The surface that this binder covers on its target, an antibiotic biosynthesis monooxygenase from Sphingomonadales, is largely helical, with small and branched hydrophobic side chains lying among charged ones. The binder is a nanobody of 126 residues.

Target sequence: MIRSARWIELVACPGRERDVAAFLIDALPVAQRDEGVRCWFGIRLDHSTFAIFYAFDSGEVGEAQFSAAFAEVLKDRSGSLLSQEPKIRSADVLAAKLREGD

Starting nanobody: QVQLVESGGGLVQAGGSLRLSCAVSGRTSDILRMGWFRQAPGKEREFVATINVKYGYPLYADSVKGRFTISRDTAKNMVFLQMNSLKIEDTALYYCAVAVPKLSPSPRPEDEYDYWGQGTQVTVSS

Co-folded model of the target and the binder:
Amino acid sequence: MIRSARWIELVACPGRERDVAAFLIDALPVAQRDEGVRCWFGIRLDHSTFAIFYAFDSGEVGEAQFSAAFAEVLKDRSGSLLSQEPKIRSADVLAAKLREGD
Amino acid sequence: QVQLVESGGGLVQAGGSLRLSCAVSGRTSDILRMGWFRQAPGKEREFVATINVKYGYPLYADSVKGRFTISRDTAKNMVFLQMNSLKIEDTALYYCAVAVPKLSPSPRPEDEYDYWGQGTQVTVSS
């Protein structure tokens, strides 16, 4: 059962918005390999503001592995792509609906 | 594992057009990005254009934006570069490159690419 989620806010440097979009698009196959991740979204909120939302079963090994690897990539790129450090929020999932077979 | 064959290079007059093609074969199911880099004599290899295979999201170097168009044919595992309004400064050896998915630190765009073609020469004359 999906019980936990992360929201990661990313603010692109001026002129780097397309690069941040590409980064999110290119991250999808890594998220797909993480069996603990039940859903994953790369999101564009406005011209310069992006987000990642993903949800998982609480305590899954995949959650720890994905978070560590993703954090390293964000750390290496935040100085050149992002105007501020990524903002990470943890959340409890109170209710979820995922269509079967997606 | 992945093999790349470029074609479409040649000699062209300034202001002219060329279309480069790259056929990708072998283990193609994991391809994330395809693209083009170029290297002029005595210069470092530079990014030209890339495209995400699944979503078709392109990126262009500032020097070619508006003149070059990257596209792909996912069914045939091909990537194309339509080069219009060619300038003498576009003269270079053009490389096709392919990236597979990975999470790793990469300070340079070319370091993210795992497989490279032999290159096709583009020469722009006045």

All structures and binding effects here are computed, and however plausible they seem, none has been measured. Numbering runs sequentially along each chain and follows no antibody scheme. Substitutions are always in the binder, and the residues they touch are the target's. Each step modifies the parent, the best design up to that point.

The first step combines R33K, Y57L and P105N. In CDR1, R33 packs against the target's D26 and forms a salt bridge with it. In CDR2, Y57 lies across R18, A21, A22 and I25 and hydrogen-bonds to the R18 backbone. In CDR3, P105 rests on D76. The predicted result is a large loss of binding relative to the parent. The variant cannot be placed reliably on the target, and no single substitution can be blamed.

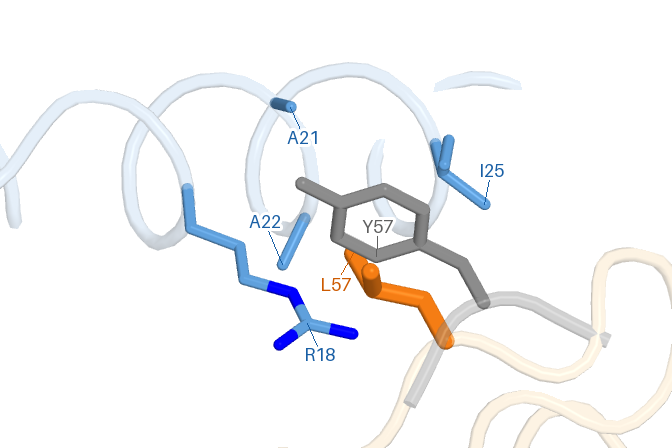
Y57L beside the target's R18, A21, A22 and I25, with the old side chain gray, the new one orange and the target's residues blue. Dashes in these pictures mark polar contacts in a single prediction; the description keeps to bonds found in a majority of the models.

Next, L32K, Y57G and P105N are examined. L32, in CDR1, lies against D26 and P29, while Y57 and P105 sit as before. Modelled binding is greatly diminished, and no dependable complex emerges. Glycine probably leaves the patch under the tyrosine uncovered, although the other substitutions may contribute.

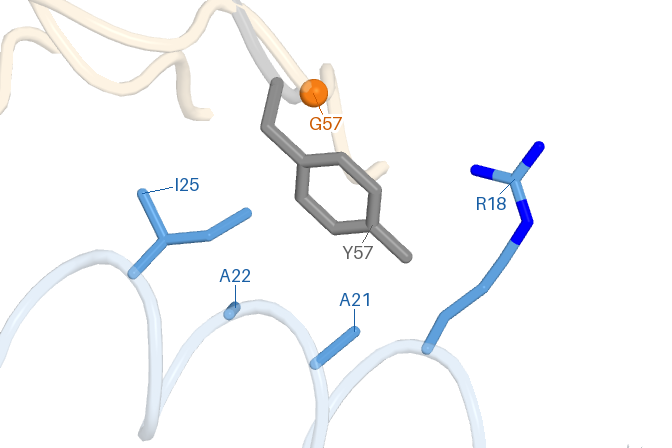
Y57G near the target's R18, A21, A22 and I25, with the variant laid onto the parent's pose.

Introduced alone, Y57F keeps the ring that covers this patch and removes the hydroxyl that reaches the R18 backbone. It severely impairs predicted binding, leaving the binder's position uncertain. Since nothing else changes, the site appears to need more from tyrosine than its aromatic ring.

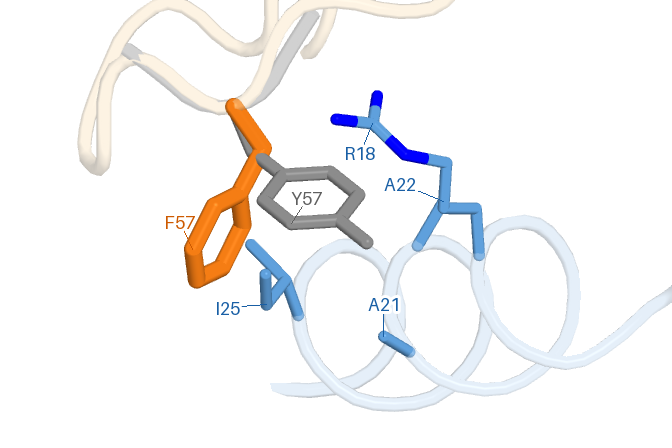
Y57F overlaid on the parent's pose, with the target's R18, A21, A22 and I25.

Y57F is then tried with K54I and L103N. K54, in CDR2, only grazes L28 and Q32, whereas L103, in CDR3, sits on V30 and V73. Binding drops steeply in the model, with no settled arrangement. A polar asparagine seems ill suited to two valines, but Y57F could account for the loss by itself.

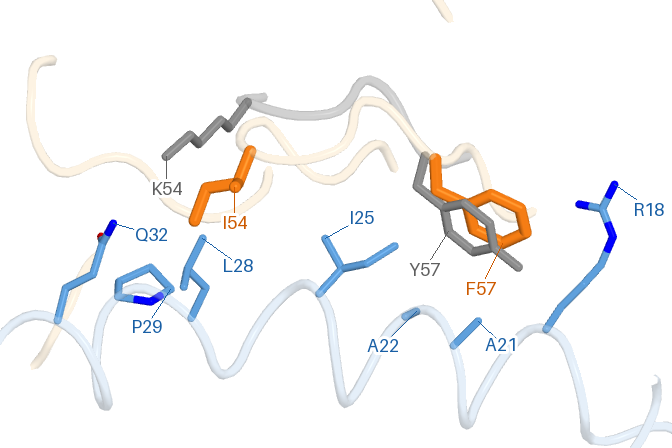
Y57F and K54I on the parent's pose, among the target's R18, A21, A22, I25, L28, P29 and Q32.

Y57K, K102E and S104V replace the tyrosine along with two CDR3 residues that brush V30 and V73, respectively. The predicted outcome is a large loss of affinity, without a trustworthy structure. Lysine at 57 would bring positive charge near the target's R18, one possible cause among several.

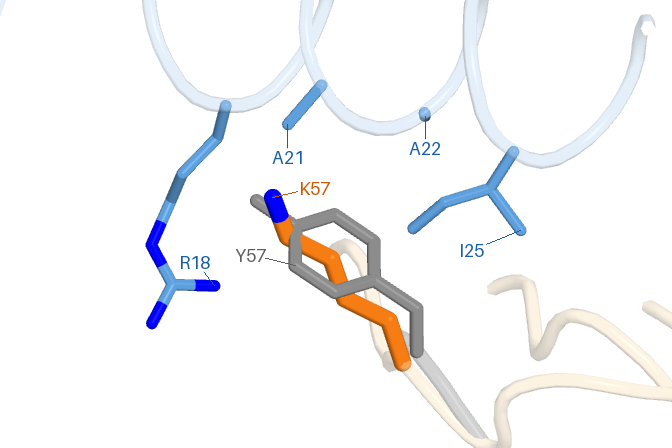
Y57K superimposed on the parent's pose beside the target's R18, A21, A22 and I25.

N52S shortens a CDR2 residue that packs against I25 and hydrogen-bonds to D26. The variant's computed binding falls far below the parent's, and no clear binding geometry is found. Serine can also donate a hydrogen bond, but it is probably too short to serve both target residues as asparagine does.

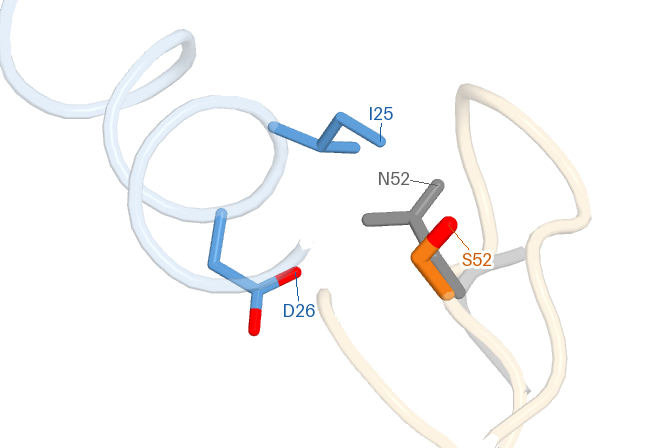
N52S with the target's I25 and D26, the variant set onto the parent's pose.

The next step examines L32Y, L59N and S104L. L32 touches D26 and P29, L59 in CDR2 lies on R18 and A22, and S104 skims V73. Predicted binding is sharply diminished, and the complex is unresolved. Added bulk at 32 or 104 might hurt, as might lost hydrophobic contact at 59, but these effects cannot be separated.

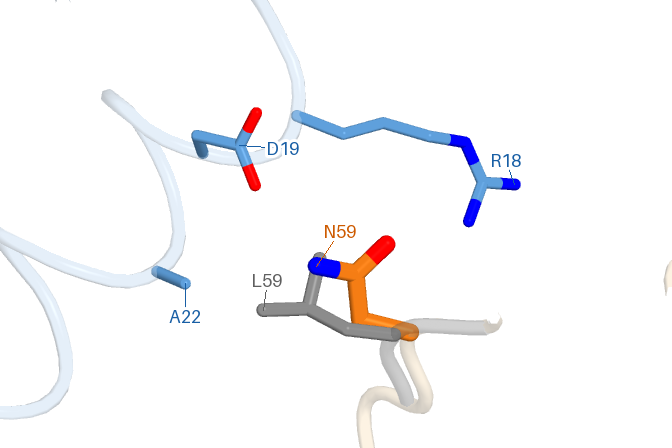
L59N near the target's R18, D19 and A22, drawn on the parent's pose.

Y55F, P105L and P109I alter a CDR2 tyrosine lying on I25 and L28, the proline on D76, and a CDR3 proline with no lasting target contact. Together they impair modelled binding, and the binder's placement is doubtful. Removing two prolines may loosen CDR3, though the missing hydroxyl could also matter.

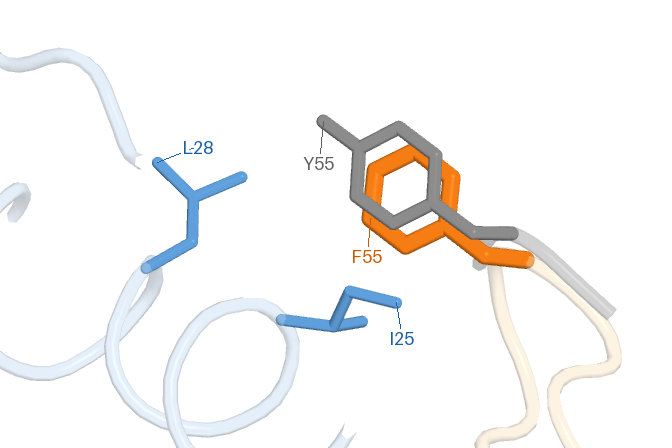
Y55F beside the target's I25 and L28.

E112K reverses the charge of a CDR3 residue that forms a salt bridge with R77. Binding holds about steady in the model, so the parent is retained. The lysine now sits near the like-charged R77, and the binder's R33 stops packing against D26. That these changes cost so little suggests that the bridge to R77 is dispensable.

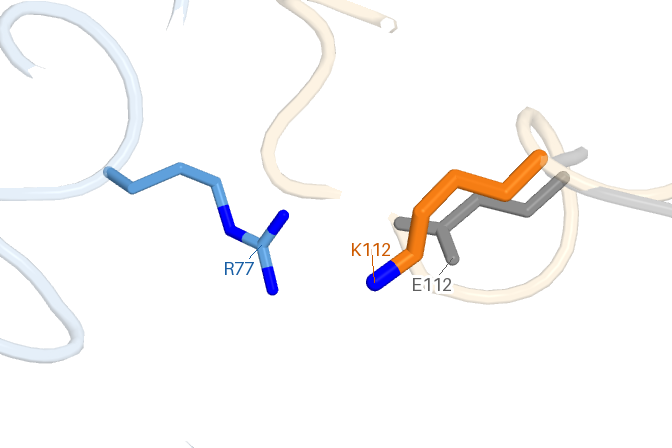
E112K and the target's R77.

R33K now comes alone, exchanging the arginine that packs and pairs with D26 for a smaller cation. The predicted outcome is a gain of affinity, and this variant becomes the parent. Lysine keeps the salt bridge but not the packing, and the backbone of the binder's P58 gains a hydrogen bond to R18. Y57 still covers its patch, though without its bond to the R18 backbone, so that bond may not be the whole reason tyrosine is preferred. The smaller residue at 33 perhaps lets CDR2 settle differently against the helix.

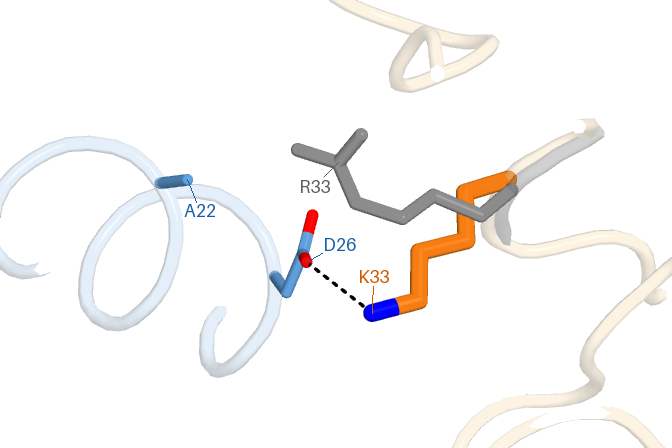
R33K with the target's A22 and D26.

Y55L replaces the ring lying on I25 and L28 with a branched aliphatic group. The result is a large predicted loss against the new parent, with no credible bound structure. Hydrophobicity alone seems insufficient here, and leucine may lack the reach or flat face of tyrosine.

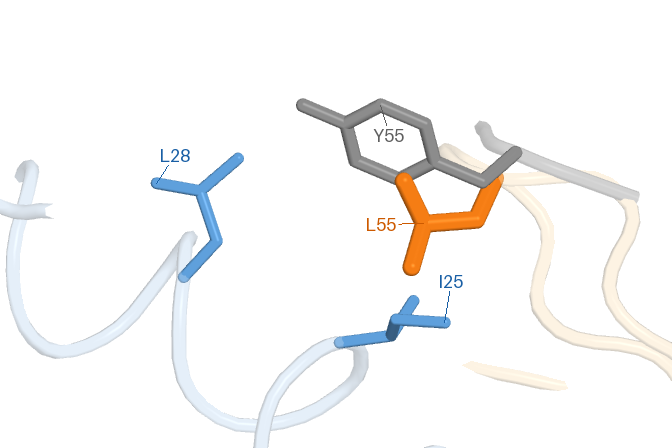
Y55L laid onto the parent's pose next to the target's I25 and L28.

Here P105L, S106L and E112Y are examined, all in CDR3. P105 rests on D76, S106 lightly touches R77, and E112 pairs with that arginine. Computed binding is diminished. L105 packs against F23, V73 and R77, L106 finds no stable partner, and Y112 only grazes R77. The new hydrophobic contacts evidently do not offset whatever the combination costs.

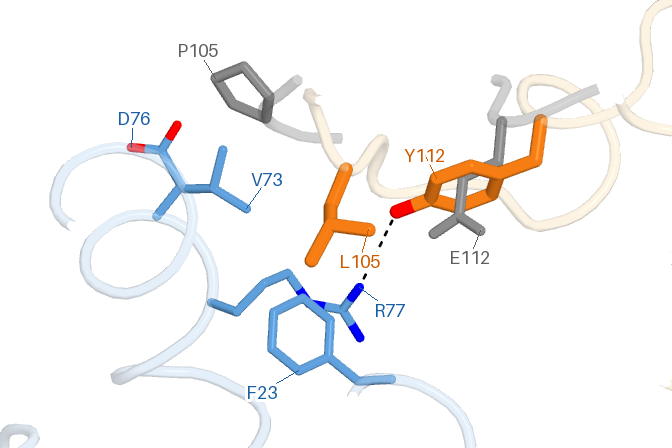
P105L and E112Y near the target's F23, V73, D76 and R77.

Introduced by itself, Y57K puts a flexible cation in place of the ring covering R18, A21, A22 and I25. It strongly impairs predicted binding, and no convincing complex forms. Lost ring packing and repulsion from R18 are both likely contributors.

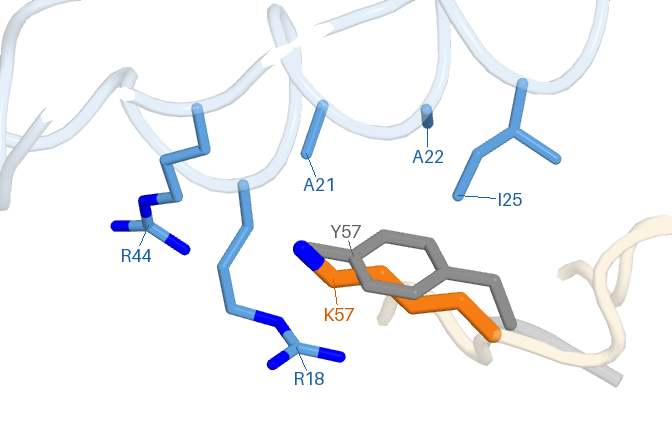
Y57K on the parent's pose, with the target's R18, A21, A22, I25 and R44.

K33R, P105L and P107I are tried together. K33 pairs with D26, P105 lies on D76, and P107 has no consistent target contact. Modelled binding drops heavily, and the binder's location is uncertain. Restoring arginine undoes the earlier gain, but the starting design accommodates arginine, so the paired proline substitutions probably contribute.

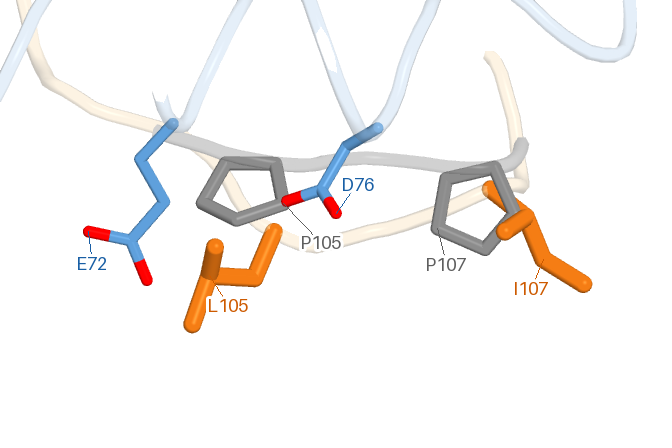
P105L and P107I overlaid on the parent's pose near the target's E72 and D76.

Y57E, S104R and D114N change the tyrosine on the helix, a serine skimming V73 and R77, and a CDR3 aspartate without steady target contact. The predicted outcome is a large loss of affinity, with no reliable structure. Glutamate could in principle pair with R18, but it is probably a poor cover for A21, A22 and I25, and arginine at 104 may be repelled by R77.

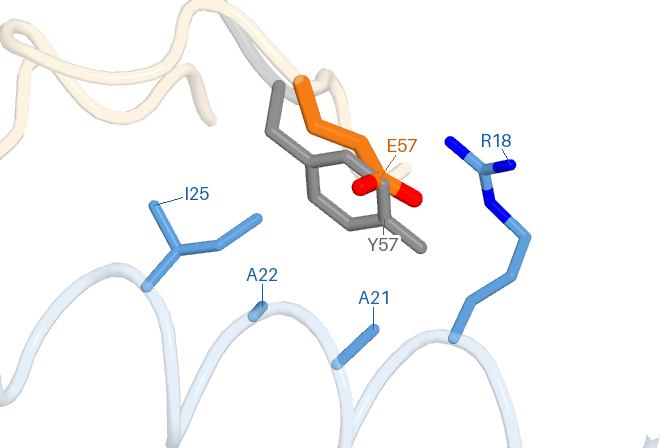
Y57E placed on the parent's pose beside the target's R18, A21, A22 and I25.

V100L, P105L and E110P all fall in CDR3, and of the old residues only P105 holds a steady contact, with D76. The result is a large predicted gain over the parent, and all three are kept. None of the new side chains touches the target consistently, but the contacts around them shift. The binder's L103 gains packing on A69, its S106 backbone hydrogen-bonds to R16, and its K33 packs against D26. The E112 bridge to R77 disappears, as does a hydrogen bond from the P101 backbone to the target's own R33. A reshaped loop is the likely explanation, perhaps stiffened by the new proline. No substitution can be credited alone, and P105L also appears in three losing combinations.

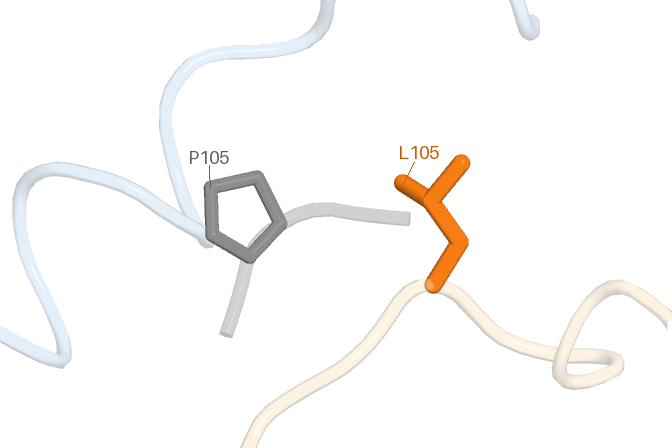
P105L, with the previous binder laid onto the new pose and no target residue close enough to be drawn.

The best design overall carries R33K, V100L, P105L and E110P. Its predicted binding is far better than that of the starting nanobody, although the modelled interface is only moderately certain.

Final nanobody: QVQLVESGGGLVQAGGSLRLSCAVSGRTSDILKMGWFRQAPGKEREFVATINVKYGYPLYADSVKGRFTISRDTAKNMVFLQMNSLKIEDTALYYCAVALPKLSLSPRPPDEYDYWGQGTQVTVSS

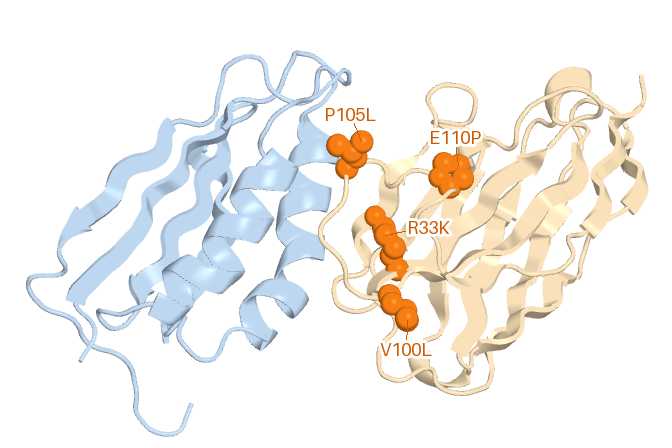
The whole final complex, with the target pale blue, the binder pale orange and side chains that differ from the start as orange spheres.

The predictions favor a binder that covers the hydrophobic face of the target's helix from R18 to V30 and meets D26 with polar partners. On the binder, this means tyrosine at 57 over A21, A22 and I25, tyrosine at 55 over I25 and L28, and asparagine at 52 and lysine at 33 for D26. L32, L59 and P101 add packing, and L103 lies among the target's A27, V30, A69, F70 and V73, though none of these is tested singly. In CDR3, the favored combination is L100, L105 and P110, with the binder's S106 lying against the target's R16, D19 and F23, while a salt bridge to R77 appears optional. The predictions argue against replacing either tyrosine, even with phenylalanine at 57, against shortening N52, and against assuming that more hydrophobic contact from CDR3 means tighter binding.